# Designing a minibinder against a BsuPI domain protein

The target is an intracellular proteinase inhibitor BsuPI domain-containing protein from a Chthonomonadaceae bacterium, possibly just one domain of it. The site combined strands and loops with a largely hydrophobic stretch near the N-terminus.

Target sequence: MPRLLHKNRVIRLLPLAFLLSAGCGGGNSNNGVAPLDPTIGDTRQFGNLEFNATTTKRSFTSGEIVPITLKIKNTGATLVSGSYSGCNSSDARITYNSLTKWLYSETIVGCGAGILPLSIPPGETIALSVEWDQKAQDGSPVSAGIYSIKTWTNIWMRPVTITGSDPTEAQREANLFAPPIEVTLTR

Starting binder, 68 residues: GFQRDVAGWRIRVREVTDADGNTVYALIIYAPNESGEPVKVDVEIFDEEEDALREANEFIAFLRRMAQ

Computed backbone of the complex, before any changes:
């Protein structure tokens, strides 16, 4: 296989350079651009992993995309390594009055067969994201109100010192999750 | 360990221990972030420090050309 690592890094990282640099072109936020008020959940330790969920705002209006970010920190002394399919690294469940309105994994209609590596050095954090368009599982818009978001990882990570074996999908949701966050949907 | 700041980017090579007790080398790339500290955007693991440093220096050279 040809060595394309250098070219792939430039292709992947050059757009991020423009995005982060272009963001600075807006100047100081004090000059009429209000800062975002992100929702940042509590942290949760499980084994050598620390989980935290975030989104970009506390409140969203109709039609906005709600990004759901799961942060995973390696608090151990050794490298954490994992692998995942490209569209299934994390999942999210959104509930209203204790009823599931949306589950990201049930929206996936096709996922590439490729397996992607993941590495988290000691003390480092990764971020995994899914997006919600404020629709219920059947595609209908959800009502205004306060929604709870639970997000977790499907990544098979080693060492996962929690069980001595790879967790099942049910064990991932039950153990490899961030404390839920709440967002308000307005209409 | 190796660290260079170039055009707002930070490039590090860290010696780390893997789960099997082997020494490996993590190339970590942080992109510029106008609202705070540089943001980690890439991690690549190498078995040999020489390979990690080669990749780091190639990316640094690219960044220096881009900044001209």
């Amino acid at each position: 296989m040809p060595r394309l690592l250098h070219k792939n890094r430039v292709i992947r990282l050059l757009p991020l350079a423009f995005l982060l640099s272009a963001g600075c072109g807006g100047g100081n936020s004090n000059n009429g651009v209000a800062p975002l008020d992100p929702t940042i959940g509590d942290t949760r330790q499980f084994g050598n992993l620390e989980f935290n969920a975030t989104t970009t705002k506390r409140s969203f209006t109709s039609g906005e995309i709600v990004p759901i970010t799961l942060k995973i920190k390696n608090t151990g002394a050794t490298l954490v390594s994992g692998s995942y399919s490209g569209c299934n690294s994390s999942d999210a469940r959104i509930t209203y009055n204790s009823l599931t309105k949306w589950l990201y994994s049930e929206t996936i209609v096709g996922c590439g067969a490729g397996i992607l590596p993941l590495s988290i050095p000691p003390g480092e954090t990764i971020a995994l994201s899914v997006e919600w368009d404020q629709k219920a599982q059947d595609g209908s818009p959800v009502s205004a109100g306060i929604y709870s978001i639970k997000t977790w990882t499907n990544i098979w990570m080693r060492p996962v010192t929690i069980t001595g074996s790879d967790p099942t999908e049910a064990q991932r949701e039950a153990n490899l999750f961030a404390p839920p966050i709440e967002v308000t949907l307005t209409r | 360990g190796f660290q260079r700041d170039v055009a707002g980017w930070r490039i590090r090579v860290r010696e780390v221990t893997d789960a099997d007790g082997n020494t490996v080398y993590a190339l970590i790339i942080y992109a510029p972030n106008e609202s705070g500290e540089p943001v980690k955007v890439d991690v690549e693991i190498f078995d040999e420090e020489e390979d990690a440093l080669r990749e780091a220096n190639e990316f640094i050279a690219f960044l220096r050309r881009m900044a001209q």

No binding measurements lie behind this account; every structure and effect is a prediction.

The starting binder's second strand ran past target Leu79, Pro122 and Glu124. Its third and fourth strands and its helix reached the N-terminal stretch around target Arg9, and the fourth strand also met target Ser119 and Pro121. Each mutant was made from, and compared with, the best design up to that point, called the parent. All edits refer to binder positions.

## Charged positions on the strands

The first mutant, R14I, E34D and E44A, was far less likely to bind, by the model. Binder Arg14 had formed a salt bridge with target Glu124 and a hydrogen bond to the backbone of target Pro122, while binder Glu44 had paired with target Arg9. Neither replacement can do those jobs, a plausible cause, although the mutant had no reliable pose to inspect. The starting design remained the parent.

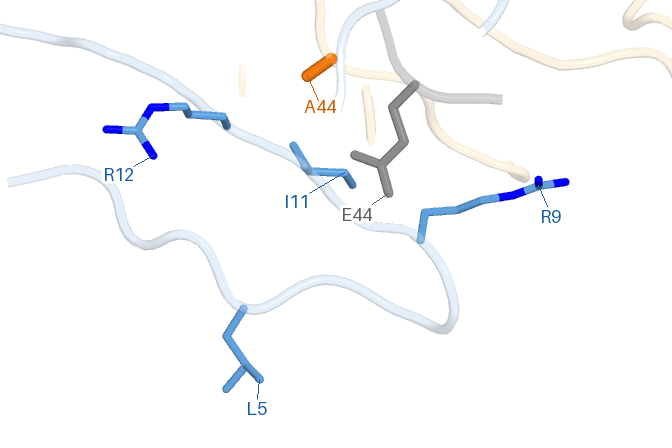
E44A near target Arg9 and Arg12, with the old side chain in gray, the new one in orange and target residues in blue. Each close-up shows one of several predicted models, with close polar atoms joined by dashes; the text follows the consensus of the predictions, so the two can differ.

Y30E, V39E and E55D together made a much better predicted binder, which became the parent. On the fourth strand, Val39 had made no lasting contact, whereas Glu39 formed a salt bridge with target Lys71. The shorter Asp55 in the helix kept the bridge to target Arg9 but lost the one to Arg3. Glu30 traded a hydrogen bond to target Glu124 for a nearby like charge, normally a liability. The new lysine pairing was the likeliest benefit, though no edit was tested alone.

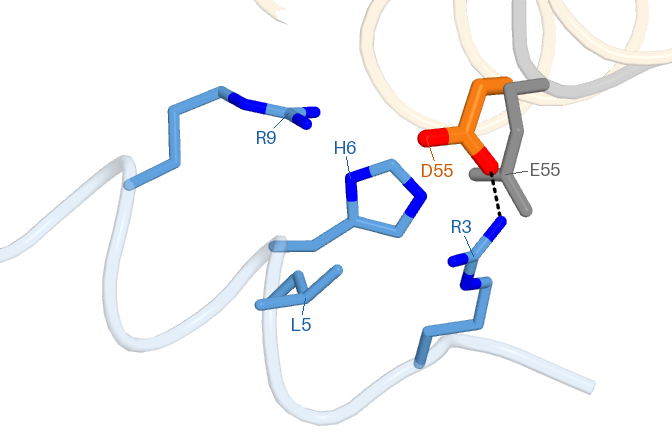
E55D beside target Arg3 and Arg9.

## The third strand, its loop and position 45

With I29M, P32M and I45Y, the modelled interaction got far weaker. In the parent, binder Ile29 had rested against target Arg9 and Leu13, and Ile45 against target Leu79 and Ser119; loop residue Pro32 had no regular contact. The mutant could not be placed with confidence, so a poor fit of the larger tyrosine was only one possible explanation.

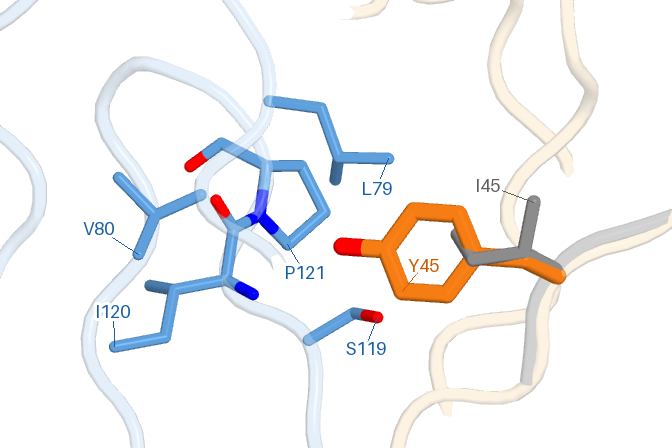
I45Y near target Leu79 and Ser119, with the mutant overlaid on the parent's pose.

A31M, E34L and I45R were predicted to destabilize the complex greatly, and again no dependable pose emerged. Binder Ala31 had only grazed target Leu13, and Glu34 had no steady partner. Suspicion therefore fell on position 45, where a long, charged arginine replaced a compact hydrophobic group beside target Leu79.

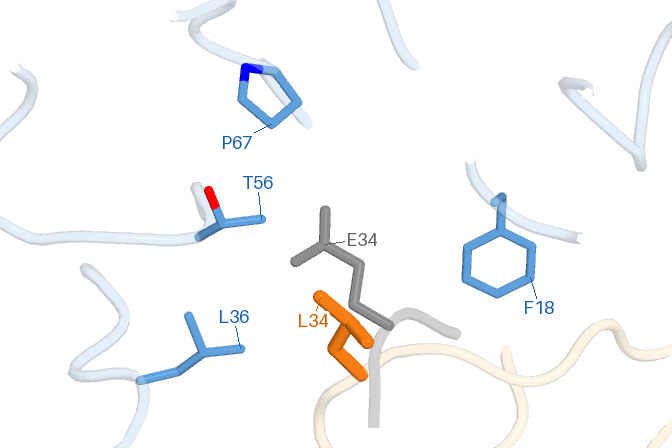
E34L overlaid on the parent's pose, with target Phe18 and Leu36.

## The fourth strand and its neighbors

The mutant carrying E34P, K40A and D42N was more likely to bind, by the model, and took over as parent. Binder Lys40 had only brushed the target. In a shifted pose, Ala40 sat against target Ile126 and made a backbone-to-backbone hydrogen bond with target Ala127, which binder Glu39 now also touched. A small side chain may have let the two strands draw together.

The gain came despite several losses. Asn42 gave up the aspartate's salt bridges to target Arg9 and Arg12, and binder Ile29, Asp55 and Phe62 lost contacts with the same N-terminal stretch. Pro34 stayed clear of the target.

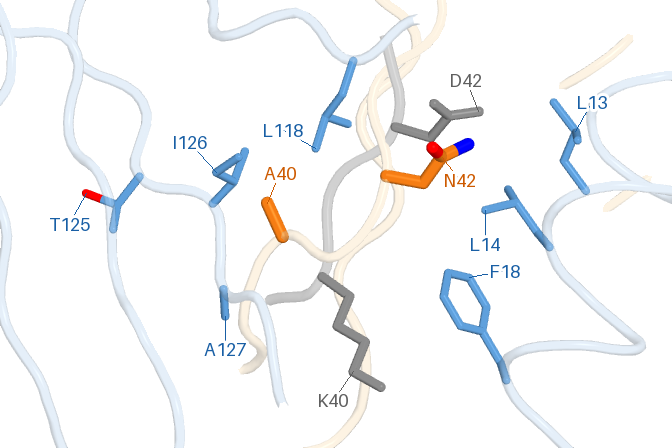
D42N and K40A with target Phe18, Leu118, Ile126 and Ala127.

A19S, V41L and M66E gave a poorer predicted binder. None of these binder positions had more than a glancing contact before or after. The pose moved, however, and binder Ala40 lost both its packing on target Ile126 and its backbone bond to Ala127. The larger leucine next door may have disturbed that pairing.

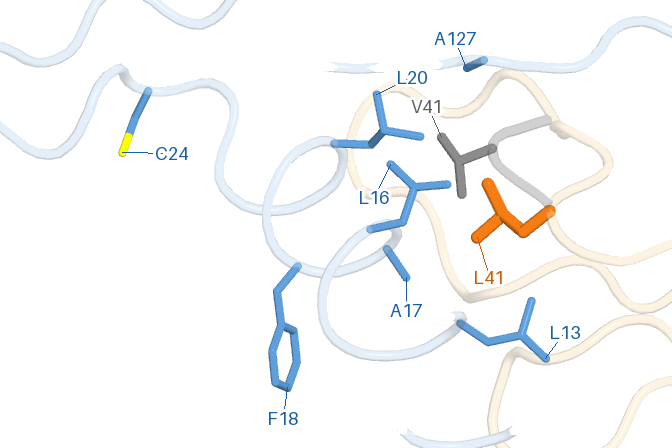
V41L with target Phe18 and Ala127 among the surrounding residues.

## Around target Glu124 and Lys71

R14L, N33V and E39S were expected to hurt considerably. Binder Leu14 made neither of the arginine's bonds to target Pro122 and Glu124, and Ser39 lost the contacts with target Lys71 and Ala127. The backbone bond from binder Ala40 went too, while position 33 remained out of contact. Two salt bridges vanished at once, so their separate worth was unclear.

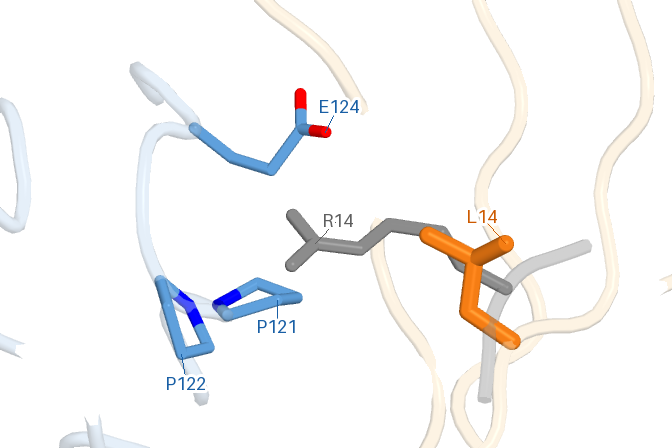
R14L beside target Pro121, Pro122 and Glu124.

The complex was predicted to be strongly destabilized by R12A, F59K and F62T. Binder Ala12 could not maintain the arginine's salt bridge to target Glu124. On the helix, Phe59 and Phe62 had lain against target Leu14 and Leu19, respectively; Lys59 merely skimmed Leu19, and Thr62 packed against Leu16 instead. Polar side chains probably covered this leucine-rich patch less well than aromatic rings.

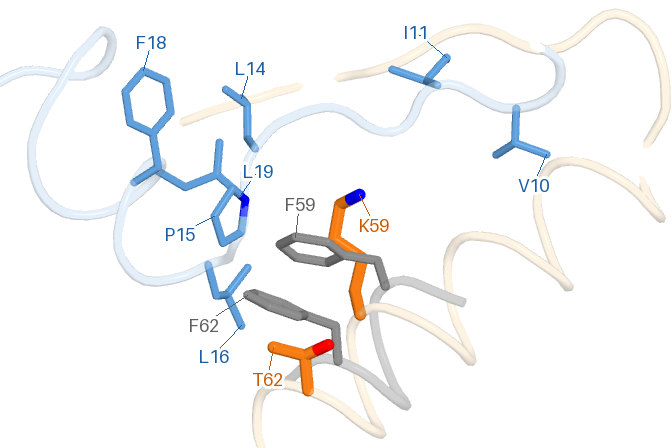
F59K and F62T facing target Leu14, Leu16 and Leu19.

## Position 40 and target Ile126

A19L, E39D and A40K made the modelled interaction much weaker. As the binder shifted, its Leu19 reached target Arg158 and Pro159, and its Asp20 formed a salt bridge with Arg158. But Asp39 lost target Lys71, and Lys40 left target Ile126 and Ala127 for a hydrogen bond to the backbone of Ser21. The new contacts apparently could not make up for the lost strand pairing.

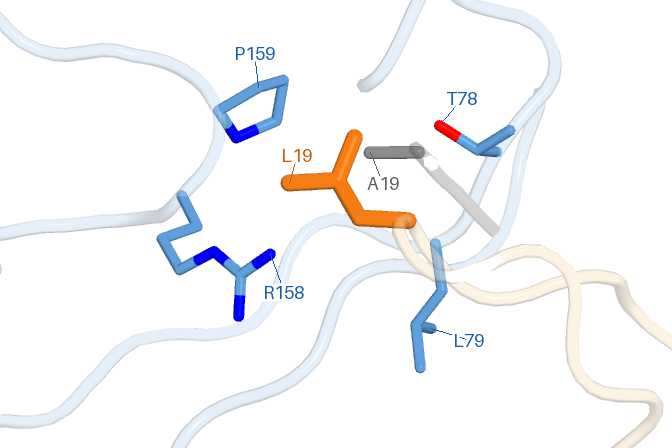
A19L with target Thr78, Leu79, Arg158 and Pro159.

N33D, A40V and E44G were expected to hurt. Binder Val40 preserved both the packing on target Ile126 and the backbone bond to Ala127, and Asp33 found no partner. The clearest loss was at Gly44, which had no side chain to pack or pair with target Arg9. Glycine also tends to weaken a strand.

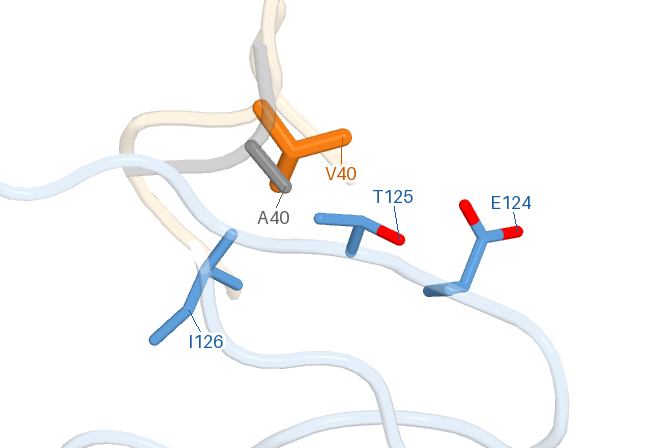
A40V beside target Glu124, Thr125 and Ile126.

The combination of W9Y, A40L and D55Q was less likely to bind, by the model. Binder Leu40 lay against target Glu124 and Ile126 but lacked the backbone bond to Ala127, perhaps because its bulk held the strands apart. Positions 9 and 55 had at most faint contacts either way, and binder Phe59 gained a contact with target Leu19.

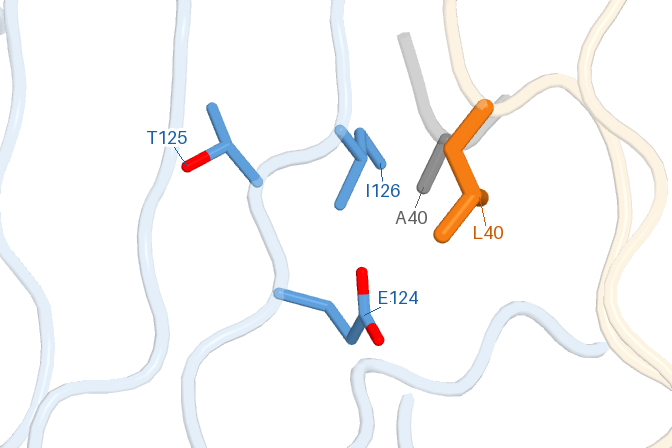
A40L next to target Glu124, Thr125 and Ile126.

## The Leu79 and Pro121 surface and the helix

T17V, D18H and E39D produced a far poorer predicted binder. Binder Val17 retained the backbone bond to target Leu79, and this time Asp39 kept both the salt bridge to target Lys71 and the contact with Ala127. His18 touched Leu79 more lightly than the aspartate had, and the pose shifted. These modest changes did not explain so large a drop.

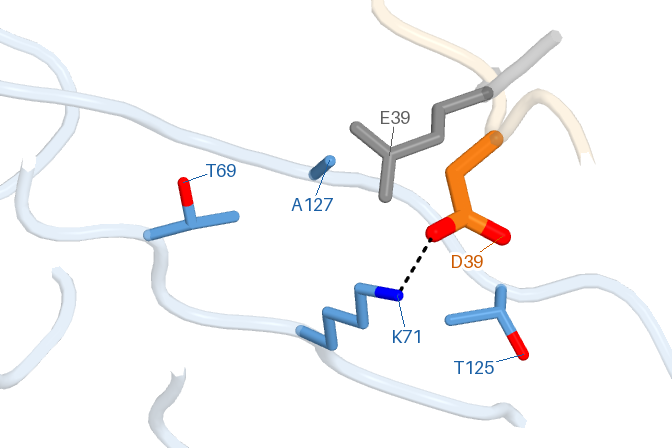
E39D with target Lys71 and Ala127.

Introducing I28N, I45W and D55W was predicted to destabilize the complex severely, and left no trustworthy pose. Binder Ile28 had packed against target Pro121 and Glu124, a role poorly suited to a polar asparagine. Tryptophan may have been too large for Ile45's place by target Leu79 and Ser119, while binder Asp55 had only grazed target Val10.

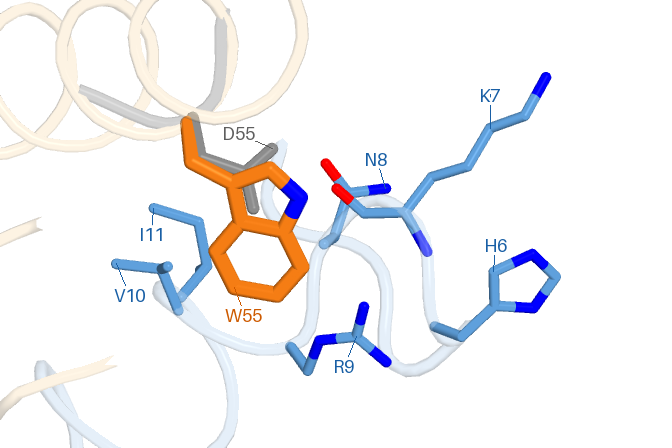
D55W near target Arg9 and Val10, with the mutant superimposed on the parent's pose.

The modelled interaction also got far weaker with R12N, I28F and S35A. Binder Asn12 lost the salt bridge to target Glu124, Phe28 kept the isoleucine's partners, and Ala35 lost a faint touch on target Leu36. Binder Val43 gained a backbone bond to target Ser119, but the second strand slipped: Arg14 and Val16 let go of target Pro122, and Thr17 of target Leu79. Either the missing charge or the bulkier ring could have displaced it.

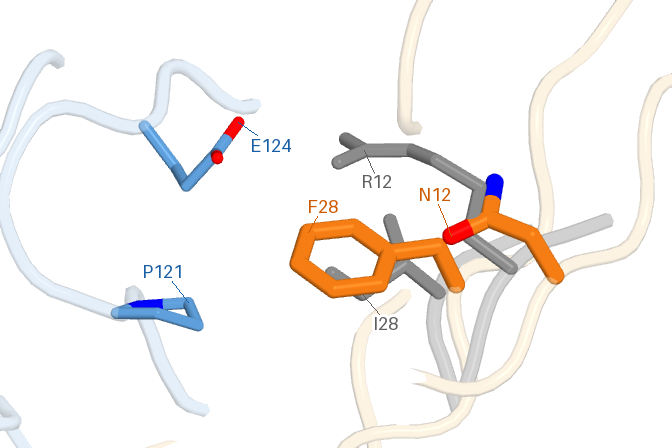
I28F and R12N beside target Pro121 and Glu124.

The mutant with I45E, F59L and F62L was much less likely to bind, by the model, and had no reliable placement. Binder Glu45 would bring a charge to the contact with target Leu79, while the two leucines offered less surface for target Leu14 and Leu19. Because position 45 changed too, this did not establish that the helix needed aromatic rings.

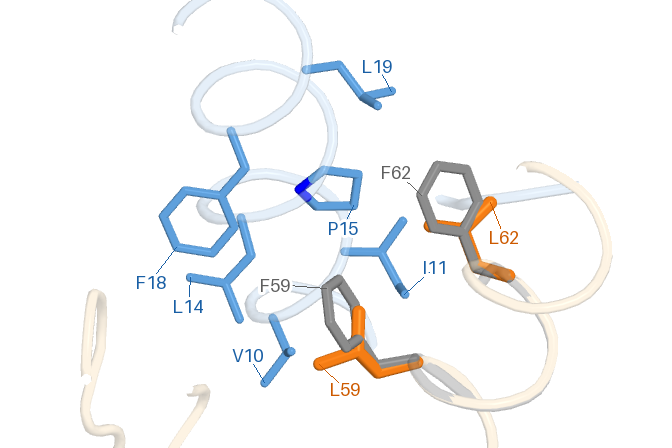
F59L and F62L overlaid on the parent's pose, near target Leu14 and Leu19.

V16L, A19S and A40V yielded a poorer predicted binder. Binder position 16 moved from target Pro122 to Pro121, and Ser19 lost a light contact with target Thr78 and Leu79. Val40 again kept the alanine's contacts, and binder Phe59 gained one with target Leu16. The shift also moved binder Glu30 away from target Glu124, without any net benefit. These contacts pointed to no clear cause.

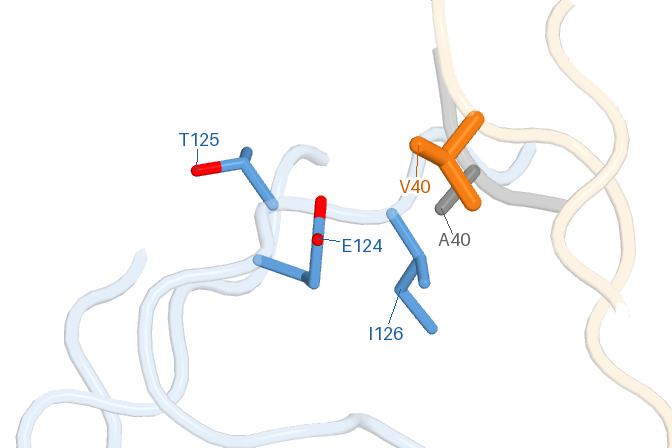
A40V with target Glu124, Thr125 and Ile126.

## The whole interface

The best design carried Y30E, V39E and E55D together with E34P, K40A and D42N. It was a far better predicted binder than the start, and its interface was modelled with confidence.

Final binder: GFQRDVAGWRIRVREVTDADGNTVYALIIEAPNPSGEPEAVNVEIFDEEEDALRDANEFIAFLRRMAQ

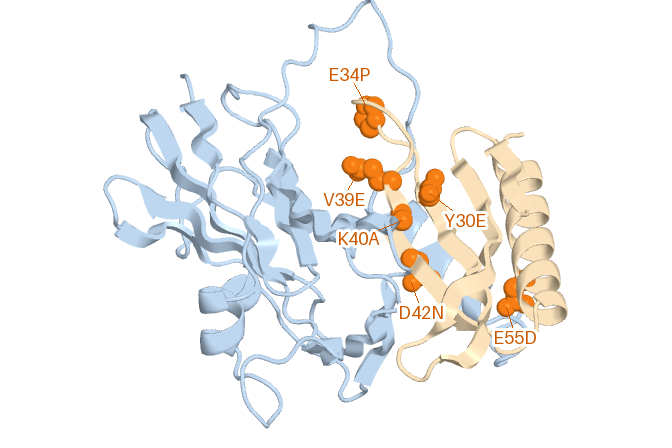
The whole final complex, with the target in pale blue, the binder in pale orange and side chains that differ from the start as orange spheres.

Since edits always came in threes, preferences at single positions remain inferences. The predictions favor binder arginines at 12 and 14 facing target Glu124, glutamate at 39 for target Lys71, and glutamate at 44 for target Arg9. They also favor alanine at 40, packed on target Ile126 with its backbone bonded to Ala127; valine kept those contacts but appeared only in poorer predicted binders.

For packing, the predictions favor binder Val16 on target Pro122, Ile28 on Pro121 and Ile45 on Leu79 and Ser119, with binder Thr17 and Asp18 also lying along Leu79. The helix is best left with phenylalanines at 59 and 62 for the target's N-terminal leucines. The changes to avoid, by the model, are removing either arginine, placing long side chains at 40, and putting aromatic or charged residues at 45, where all four replacements came in mutants with no reliable pose.